The target was a nitroreductase domain-containing protein from an unclassified Chloroflexota bacterium. Its site combined a helical patch, formed by the N-terminal helix and a helix from mid-chain, with a long loop near the C-terminus.

Target sequence: MDAYKAIVTKRDTRAYTNQPIPDEMLQRILQAGRMAGSSKNTQPVRLVVIRDREWLKEVAECGKFSQPLLGAQVGIAVCCAPDGSDFDAGRAAQNMMVAAWNEGIATCPTSVHDQPCIIEKLGLPRGGEDPVTGRKGWRVVVIIALGYPEPSVPMSMGRERMRIDDYVHWERWVGR

Starting minibinder, 70 residues: MILYADDFLDAQYQVWNRFKDDYDLAGILVLSANIRKIYVRHYDTKSILTFLAEKLDSGRVRVELIKETN

Modelled complex:
């Protein structure tokens, strides 16, 4: 296992085969999410794992850019408490995606555009308000689509990553 | 160019690491359980190098530069 190799080579993949993800591999991925750190160890993140593919397609209706879920073997909704940070949810999500890639399982994060829709469909707890943000109740920060990559589907060449020297500013933000 | 790697993850890493100063890791294509392609794109010229990664009977992965395109 080599975390650095998985981190630097991970690519979002939006097309998947029908090959099932073994229960052991799914468990390893979920543990990676659980082990993500959070602010003051408050653990504001919960996961809703969706393995029923017809149900996953219904859940996908709550988002505009959720098409990867339609072909996924598993969807993982990364849910966050009203006072929890999107950053904490992002840590859990990224841990899971990297862990999956280390095992040859592709992922794509998908946005949720209709929170009332997804909260009702998944049965998220209602109530509680974050006085700083005004958020009322739990939310779904992202839904991760998971599956083995579809053979012979070209990956998007997409927008290239910045060069390291353009990405990093030392000591202060320098104009370049 | 030919490289040997421990597995597909290592193959992808070796290509990334060797080319990262001048090339972006543009993509990875899974062709089968035993075959992948790895693409790097030059930051300045936009040339794409294509590597074929093939899993051998030993379990090691052979990586070969097979194509350069603009």
């Amino acid at each position: 296992m080599d975390a650095y190799k998985a981190i630097v080579t991970k690519r979002d993949t939006r097309a998947y085969t029908n090959q099932p993800i073994p229960d052991e591999m799914l468990q390893r991925i979920l543990q990676a999410g659980r082990m993500a750190g959070s602010s003051k160890n408050t653990q504001p993140v919960r996961l809703v794992v969706i393995r029923d593919r017809e149900w996953l397609k219904e859940v996908a209706e709550c988002g505009k850019f959720s098409q990867p879920l339609l072909g996924a073997q598993v969807g993982i909704a990364v849910c966050c408490a009203p006072d929890g940070s999107d950053f904490d949810a992002g840590r859990a999500a990224q841990n899971m995606m990297v862990a999956a890639w280390n095992e040859g399982i592709a992922t794509c994060p998908t946005s949720v555009h209709d929170q009332p829709c997804i909260i009702e469909k998944l049965g998220l707890p209602r109530g509680g308000e974050d006085p700083v943000t005004g958020r009322k109740g739990w939310r779904v920060v992202v839904i991760i689509a998971l599956g083995y990559p579809e053979p012979s589907v070209p990956m998007s060449m997409g927008r290239e990553r910045m060069r390291i020297d353009d990405y990093v500013h030392w000591e202060r933000w320098v104009g370049r | 160019m030919i490289l040997y790697a421990d597995d597909f993850l290592d193959a992808q890493y070796q290509v990334w690491n060797r080319f990262k100063d001048d090339y972006d890791l543009a993509g990875i294509l899974v062709l089968s359980a035993n075959i992948r392609k790895i693409y790097v794109r030059h930051y300045d010229t936009k040339s794409i190098l294509t590597f074929l990664a093939e899993k051998l009977d030993s379990g090691r992965v052979r990586v070969e530069l097979i194509k350069e395109t603009n």

The binder's first helix lay against the target's helical patch, around Tyr4 to Thr9 and Trp101. Its second strand ran past target Arg11 and along the loop from Pro149 to Arg163, while its third strand and the following turn met that loop's far end. All structures and outcomes here were computed, and none was measured.

## Variant 1: A26I

My read on A26I from the prediction: probably no real difference in affinity. This second-strand position hydrogen-bonded to target Arg11 through its backbone with either side chain, which may explain the indifference. The starting design remained the incumbent.

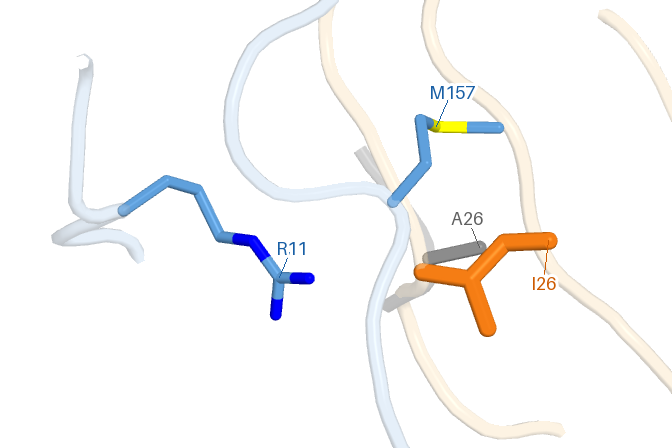
A26I is shown beside target Arg11 and Met157, with the old side chain gray, the new one orange and target residues blue. Only one of the repeated predictions is pictured each time, with dashes for its possible hydrogen bonds; a bond that most other predictions lack is treated as absent in the text.

## Variant 2: I28L

For I28L, the computed call was better. Binder Ile28, on the second strand, had only grazed target Thr9, Arg11, Trp101 and Met155. Leucine packed against Trp101 and Met155 and made a main-chain hydrogen bond with the latter. Moving the branch point outward probably suited these hydrophobic neighbours, and the replacement was kept.

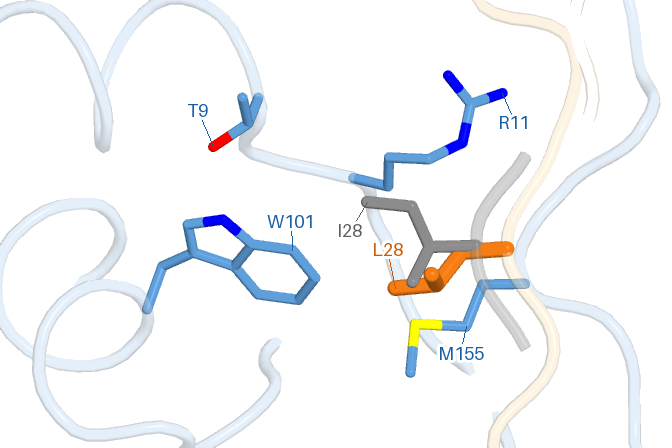
I28L is shown with target Thr9, Arg11, Trp101 and Met155.

## Variant 3: Y39F

The predicted effect of Y39F on binding was neutral. On the third strand, phenylalanine rested against target Met157, which the incumbent's tyrosine only brushed. The hydroxyl seemed dispensable, but tyrosine stayed.

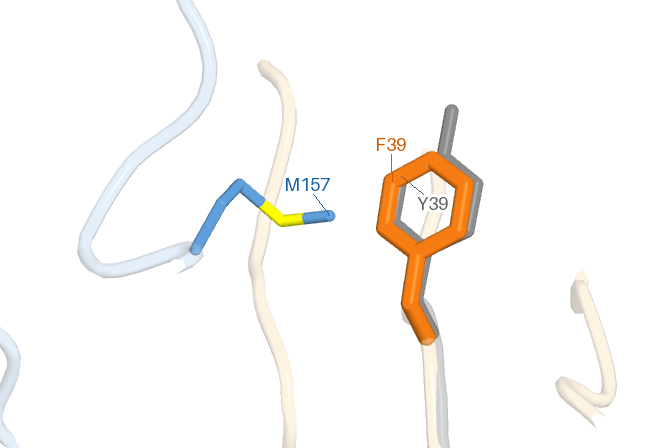
Y39F is shown beside target Met157.

## Variant 4: A26H

I read A26H as probably making no real difference to modelled affinity. Histidine kept the backbone hydrogen bond to target Arg11 and added packing against Met157. That contact brought no evident advantage, and the incumbent stood.

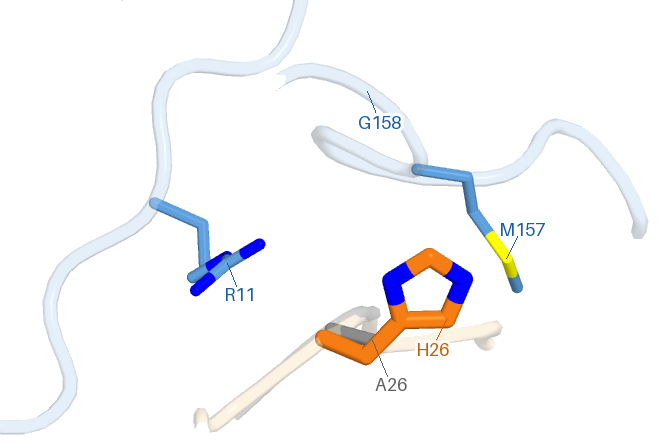
A26H is shown with target Arg11, Met157 and Gly158.

## Variant 5: D24N

The computed call on D24N was worse. Binder Asp24, on the second strand, sat near the like charge of target Glu160, and asparagine removed that repulsion while preserving the contacts with Glu160 and Arg161. Elsewhere, binder Tyr43 left target Glu160 and binder Val30 reached target Pro151. These shifts did not clearly explain the loss, and aspartate stayed.

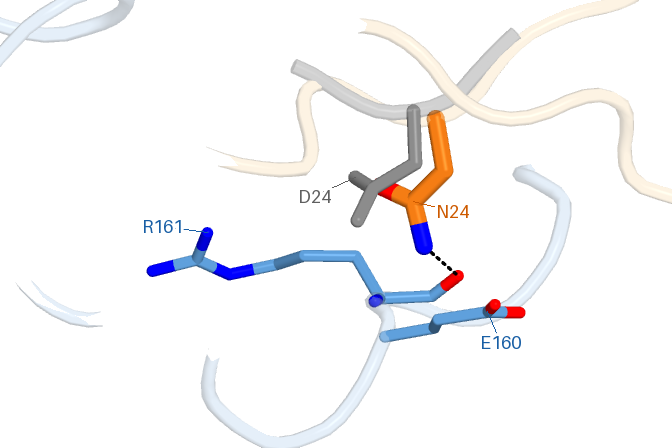
D24N is shown with target Glu160 and Arg161.

## Variant 6: L29M

L29M had a positive effect on predicted binding. Both second-strand side chains lay against target Ser152, Val153 and Pro154, but neighbouring binder Leu28 now also reached target Arg11. Flexible, unbranched methionine may have let the strand settle more comfortably. This became the incumbent.

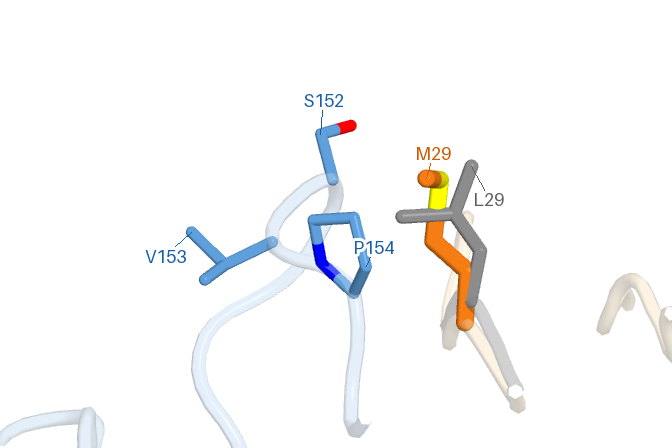
L29M is shown with target Ser152, Val153 and Pro154.

## Variant 7: Y43P

My read on Y43P: probably a large loss in predicted affinity. From its loop, binder Tyr43 had leaned on target Glu160 and Arg163 and hydrogen-bonded to the Arg161 backbone. The variant could not be placed reliably and was dropped. Proline presumably forfeited those interactions and may have distorted the turn.

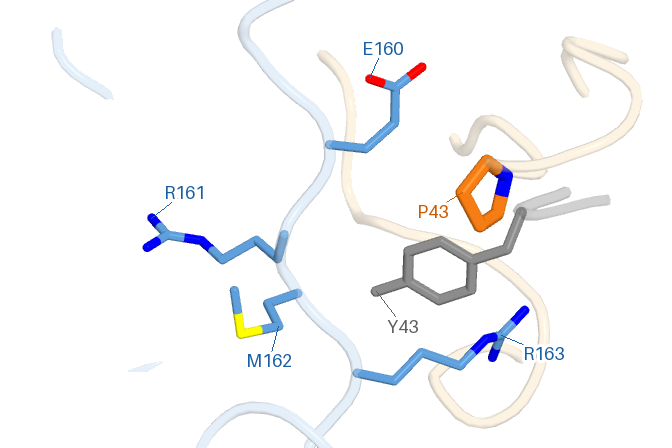
Y43P is shown with target Glu160, Arg161, Met162 and Arg163.

## Variant 8: M29F

For M29F, the prediction came out worse. Phenylalanine still covered target Ser152 to Pro154, but binder Leu28 lost its packing against target Arg11 and its main-chain bond with Met155. I suspect the rigid ring nudged the strand, outweighing contacts gained on the third strand. Methionine stayed.

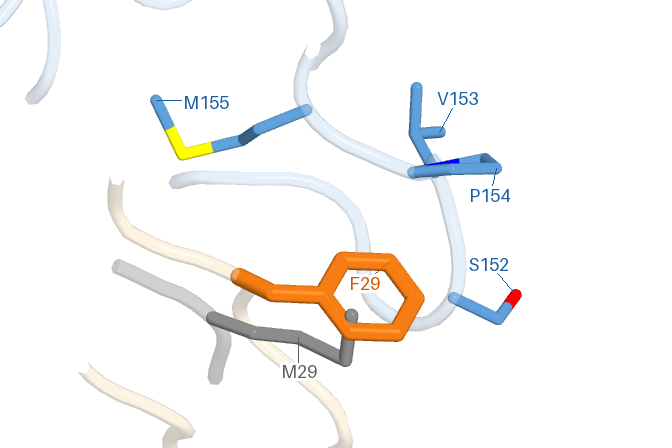
M29F is shown with target Ser152, Val153, Pro154 and Met155.

## Variant 9: L9Q, Q12I, D24E, L28I

The modelled effect of L9Q, Q12I, D24E and L28I together was strongly negative. In the binder's helix, Gln9 gave up leucine's packing against target Lys5, Ala6 and Asn102, although Ile12 gained target Trp101. On its strand, Glu24 stopped packing against target Arg161, and Ile28 lost target Arg11 while holding Trp101 and Met155. Losing the helix's leucine was a plausible cause, but was not isolated. Nothing was kept.

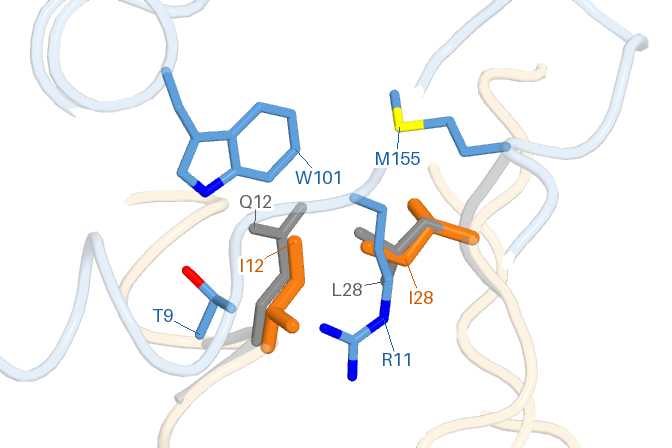
L28I and Q12I are shown with target Thr9, Arg11, Trp101 and Met155.

## Variant 10: Q12I, Y13D, V30F, K46Y

I read Q12I, Y13D, V30F and K46Y as a probable large loss in computed affinity. No trustworthy arrangement emerged, so the incumbent stood. Binder Gln12 and Tyr13 had covered the target's N-terminal helix, Val30 had met target Pro149 and Ser152, and Lys46 had paired with target Glu160. A carboxylate facing target Tyr4 and Val8 could have been costly, as could crowding at Pro149.

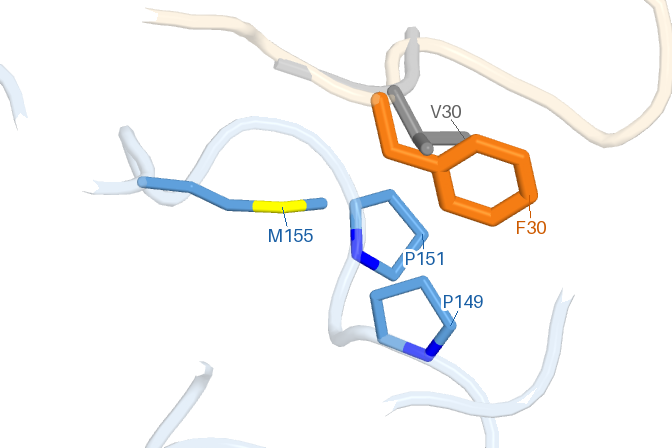
V30F is shown with target Pro149, Pro151 and Met155.

## Variant 11: Q12K, Y13F, D24N, E68K

The computed call on Q12K, Y13F, D24N and E68K was far worse. They altered the binder's contacts with the target's N-terminal helix and with Glu160 and Arg161; binder Glu68 had no steady partner. Without a dependable model of the complex, I could not apportion the loss, and the variant was discarded.

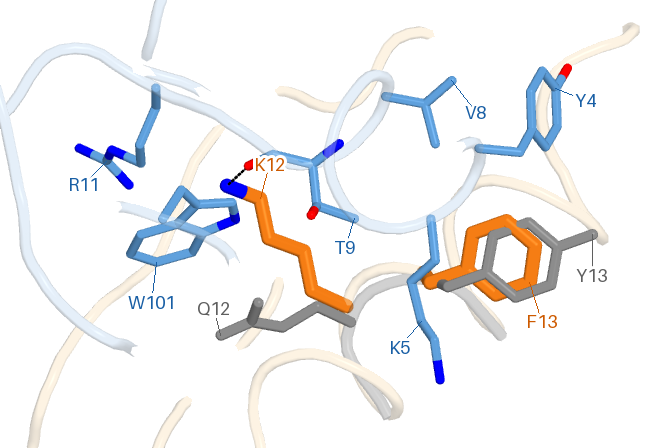
Y13F and Q12K are shown with target Tyr4, Lys5, Val8, Thr9, Arg11 and Trp101.

## Variant 12: Q12M, D24N, L25F, A26H

Together, Q12M, D24N, L25F and A26H had a positive effect on predicted binding. Binder Met12 kept target Thr9 and added Trp101. Binder Phe25 kept leucine's packing against target Arg11, adding Thr9 and a backbone hydrogen bond to Arg11. Where the incumbent's Ala26 had skimmed the target loop, His26 packed against Met157, paired backbones with Gly158 and hydrogen-bonded to Glu160. Binder Asn24 removed a like charge near that glutamate, although binder Tyr43 and Lys46 lost contact with it.

Singly, on an earlier incumbent, D24N had been worse and A26H neutral, so either the new hydrophobic packing compensated or the replacements cooperated. All four were carried forward.

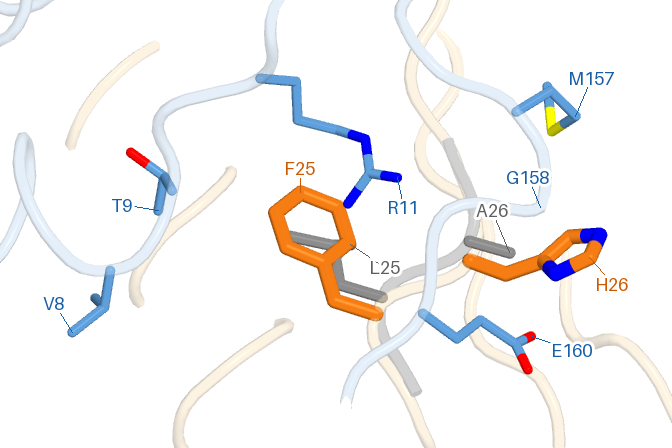
A26H and L25F are shown with target Val8, Thr9, Arg11, Met157, Gly158 and Glu160.

## Variant 13: H26L, L31V, Y39M, D44E

My read on H26L, L31V, Y39M and D44E: probably a large drop in modelled affinity. Binder Leu26 lost histidine's hydrogen bonds, neither it nor Met39 packed against target Met157, and binder Phe25 no longer packed against target Arg11. Binder position 31 stayed peripheral and Glu44 preserved the salt bridge to target Arg163, so I suspect positions 26 and 39. The incumbent stood.

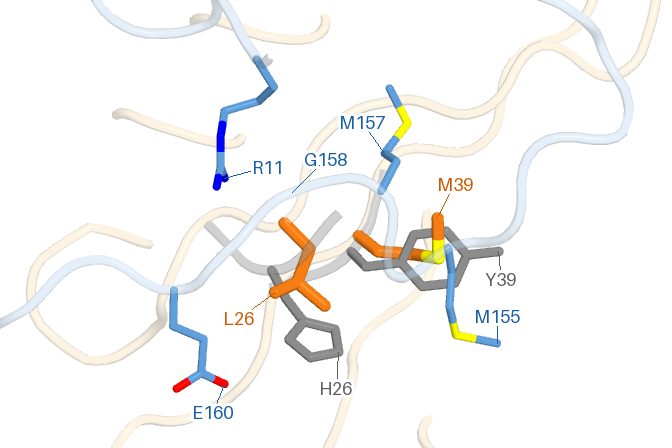
H26L and Y39M are shown with target Arg11, Met155, Met157, Gly158 and Glu160.

## Variant 14: Y39K

For Y39K, the predicted call was far worse. Lysine still lay against target Met157, though binder Phe25 lost its backbone bond to target Arg11. The contacts hardly explained so large a drop; perhaps a charge suited the methionine much less than either aromatic ring had. Tyrosine stayed.

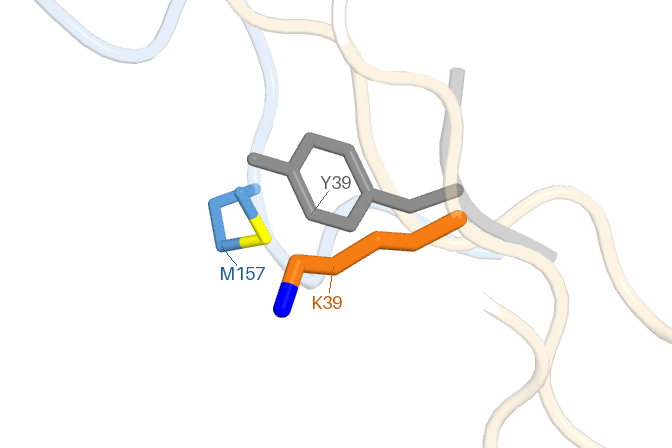
Y39K is shown beside target Met157.

## Variant 15: L9N, D10G, F25L, Y43R

The computed effect of L9N, D10G, F25L and Y43R was strongly negative. Binder Asn9 traded leucine's packing for hydrogen bonds to target Trp101, and Gly10, a poor helix former, lost the salt bridge to target Lys5. Binder Leu25 lost target Thr9, while Arg43 brought a like charge beside target Arg163. Any of these could have contributed, and none was kept.

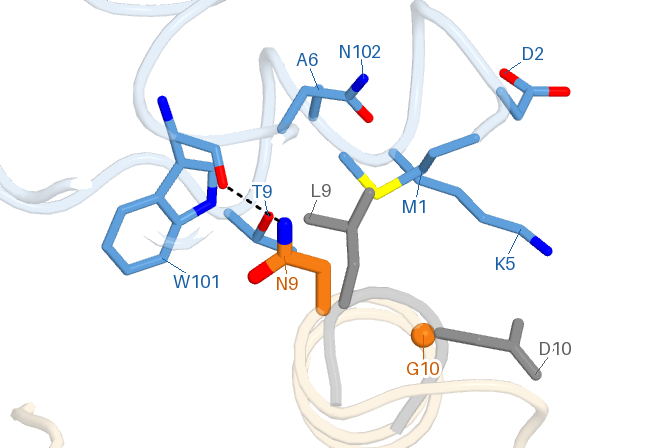
L9N and D10G are shown with target residues including Lys5, Ala6, Trp101 and Asn102.

## Variant 16: F25I

I read F25I as a probable loss in predicted affinity. Isoleucine still touched target Arg11 but lost the backbone bond to it and the packing against Thr9. The shorter, branched side chain apparently could not span both, so phenylalanine stayed.

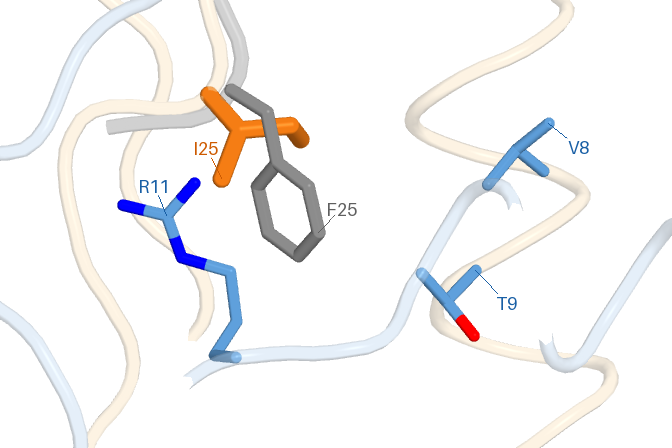
F25I is shown with target Val8, Thr9 and Arg11.

## Variant 17: R41M

The modelled call on R41M was worse. On the third strand, binder Arg41 had formed a salt bridge with target Glu160, whereas methionine merely rested against it. The charge pairing probably mattered, and arginine stayed.

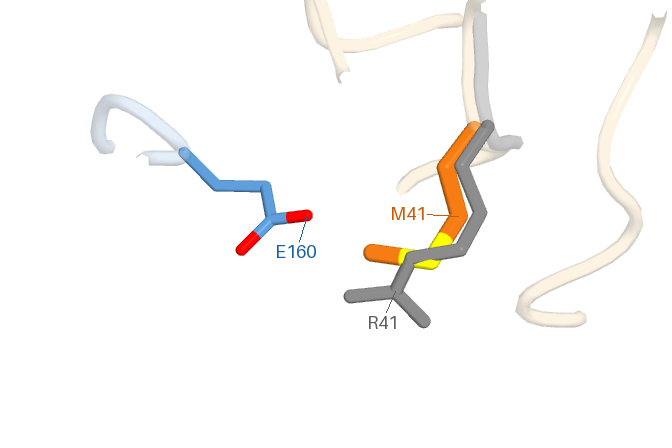
R41M is shown beside target Glu160.

## What the predictions favored

The best design was variant 12, carrying Q12M, D24N, L25F, A26H, I28L and L29M. It was predicted to bind far better than the start, with a confidently modelled interface.

Final sequence: MILYADDFLDAMYQVWNRFKDDYNFHGLMVLSANIRKIYVRHYDTKSILTFLAEKLDSGRVRVELIKETN

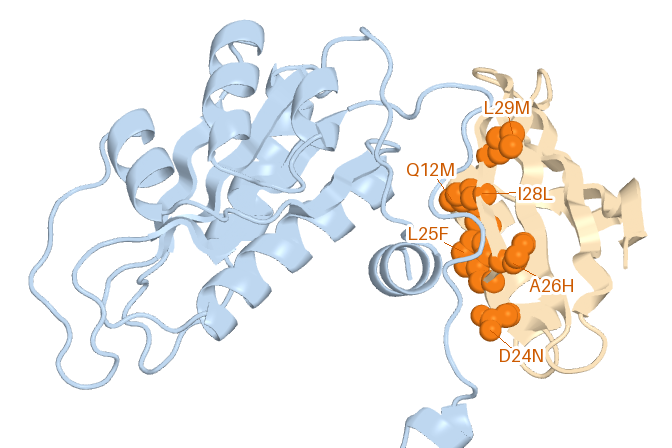
The final complex is shown with the target pale blue, the binder pale orange and side chains that differ from the start as orange spheres.

Against the target's helical patch, the predictions favored a largely hydrophobic binder face of Leu9, Met12, Tyr13 and Trp16, with Asp10 pairing with target Lys5, though none was varied alone. The binder's second strand bonded to the target loop's backbone through Asn24, His26, Leu28 and Val30. Single replacements supported an aromatic ring at 25, leucine at 28 and flexible methionine at 29, whereas Asn24 and His26 were favored only as part of a combination. Beyond that strand, the models preferred an aromatic at 39 against target Met157 and arginine at 41 against Glu160, with binder Tyr43 and Asp44 meeting target Arg163.

The predictions argued against isoleucine at binder positions 25 and 28, phenylalanine at 29, lysine at 39, loss of the charge at 41 and proline at 43. Less certainly, because the evidence came from combined replacements, they also disfavored making the helix's packing face polar.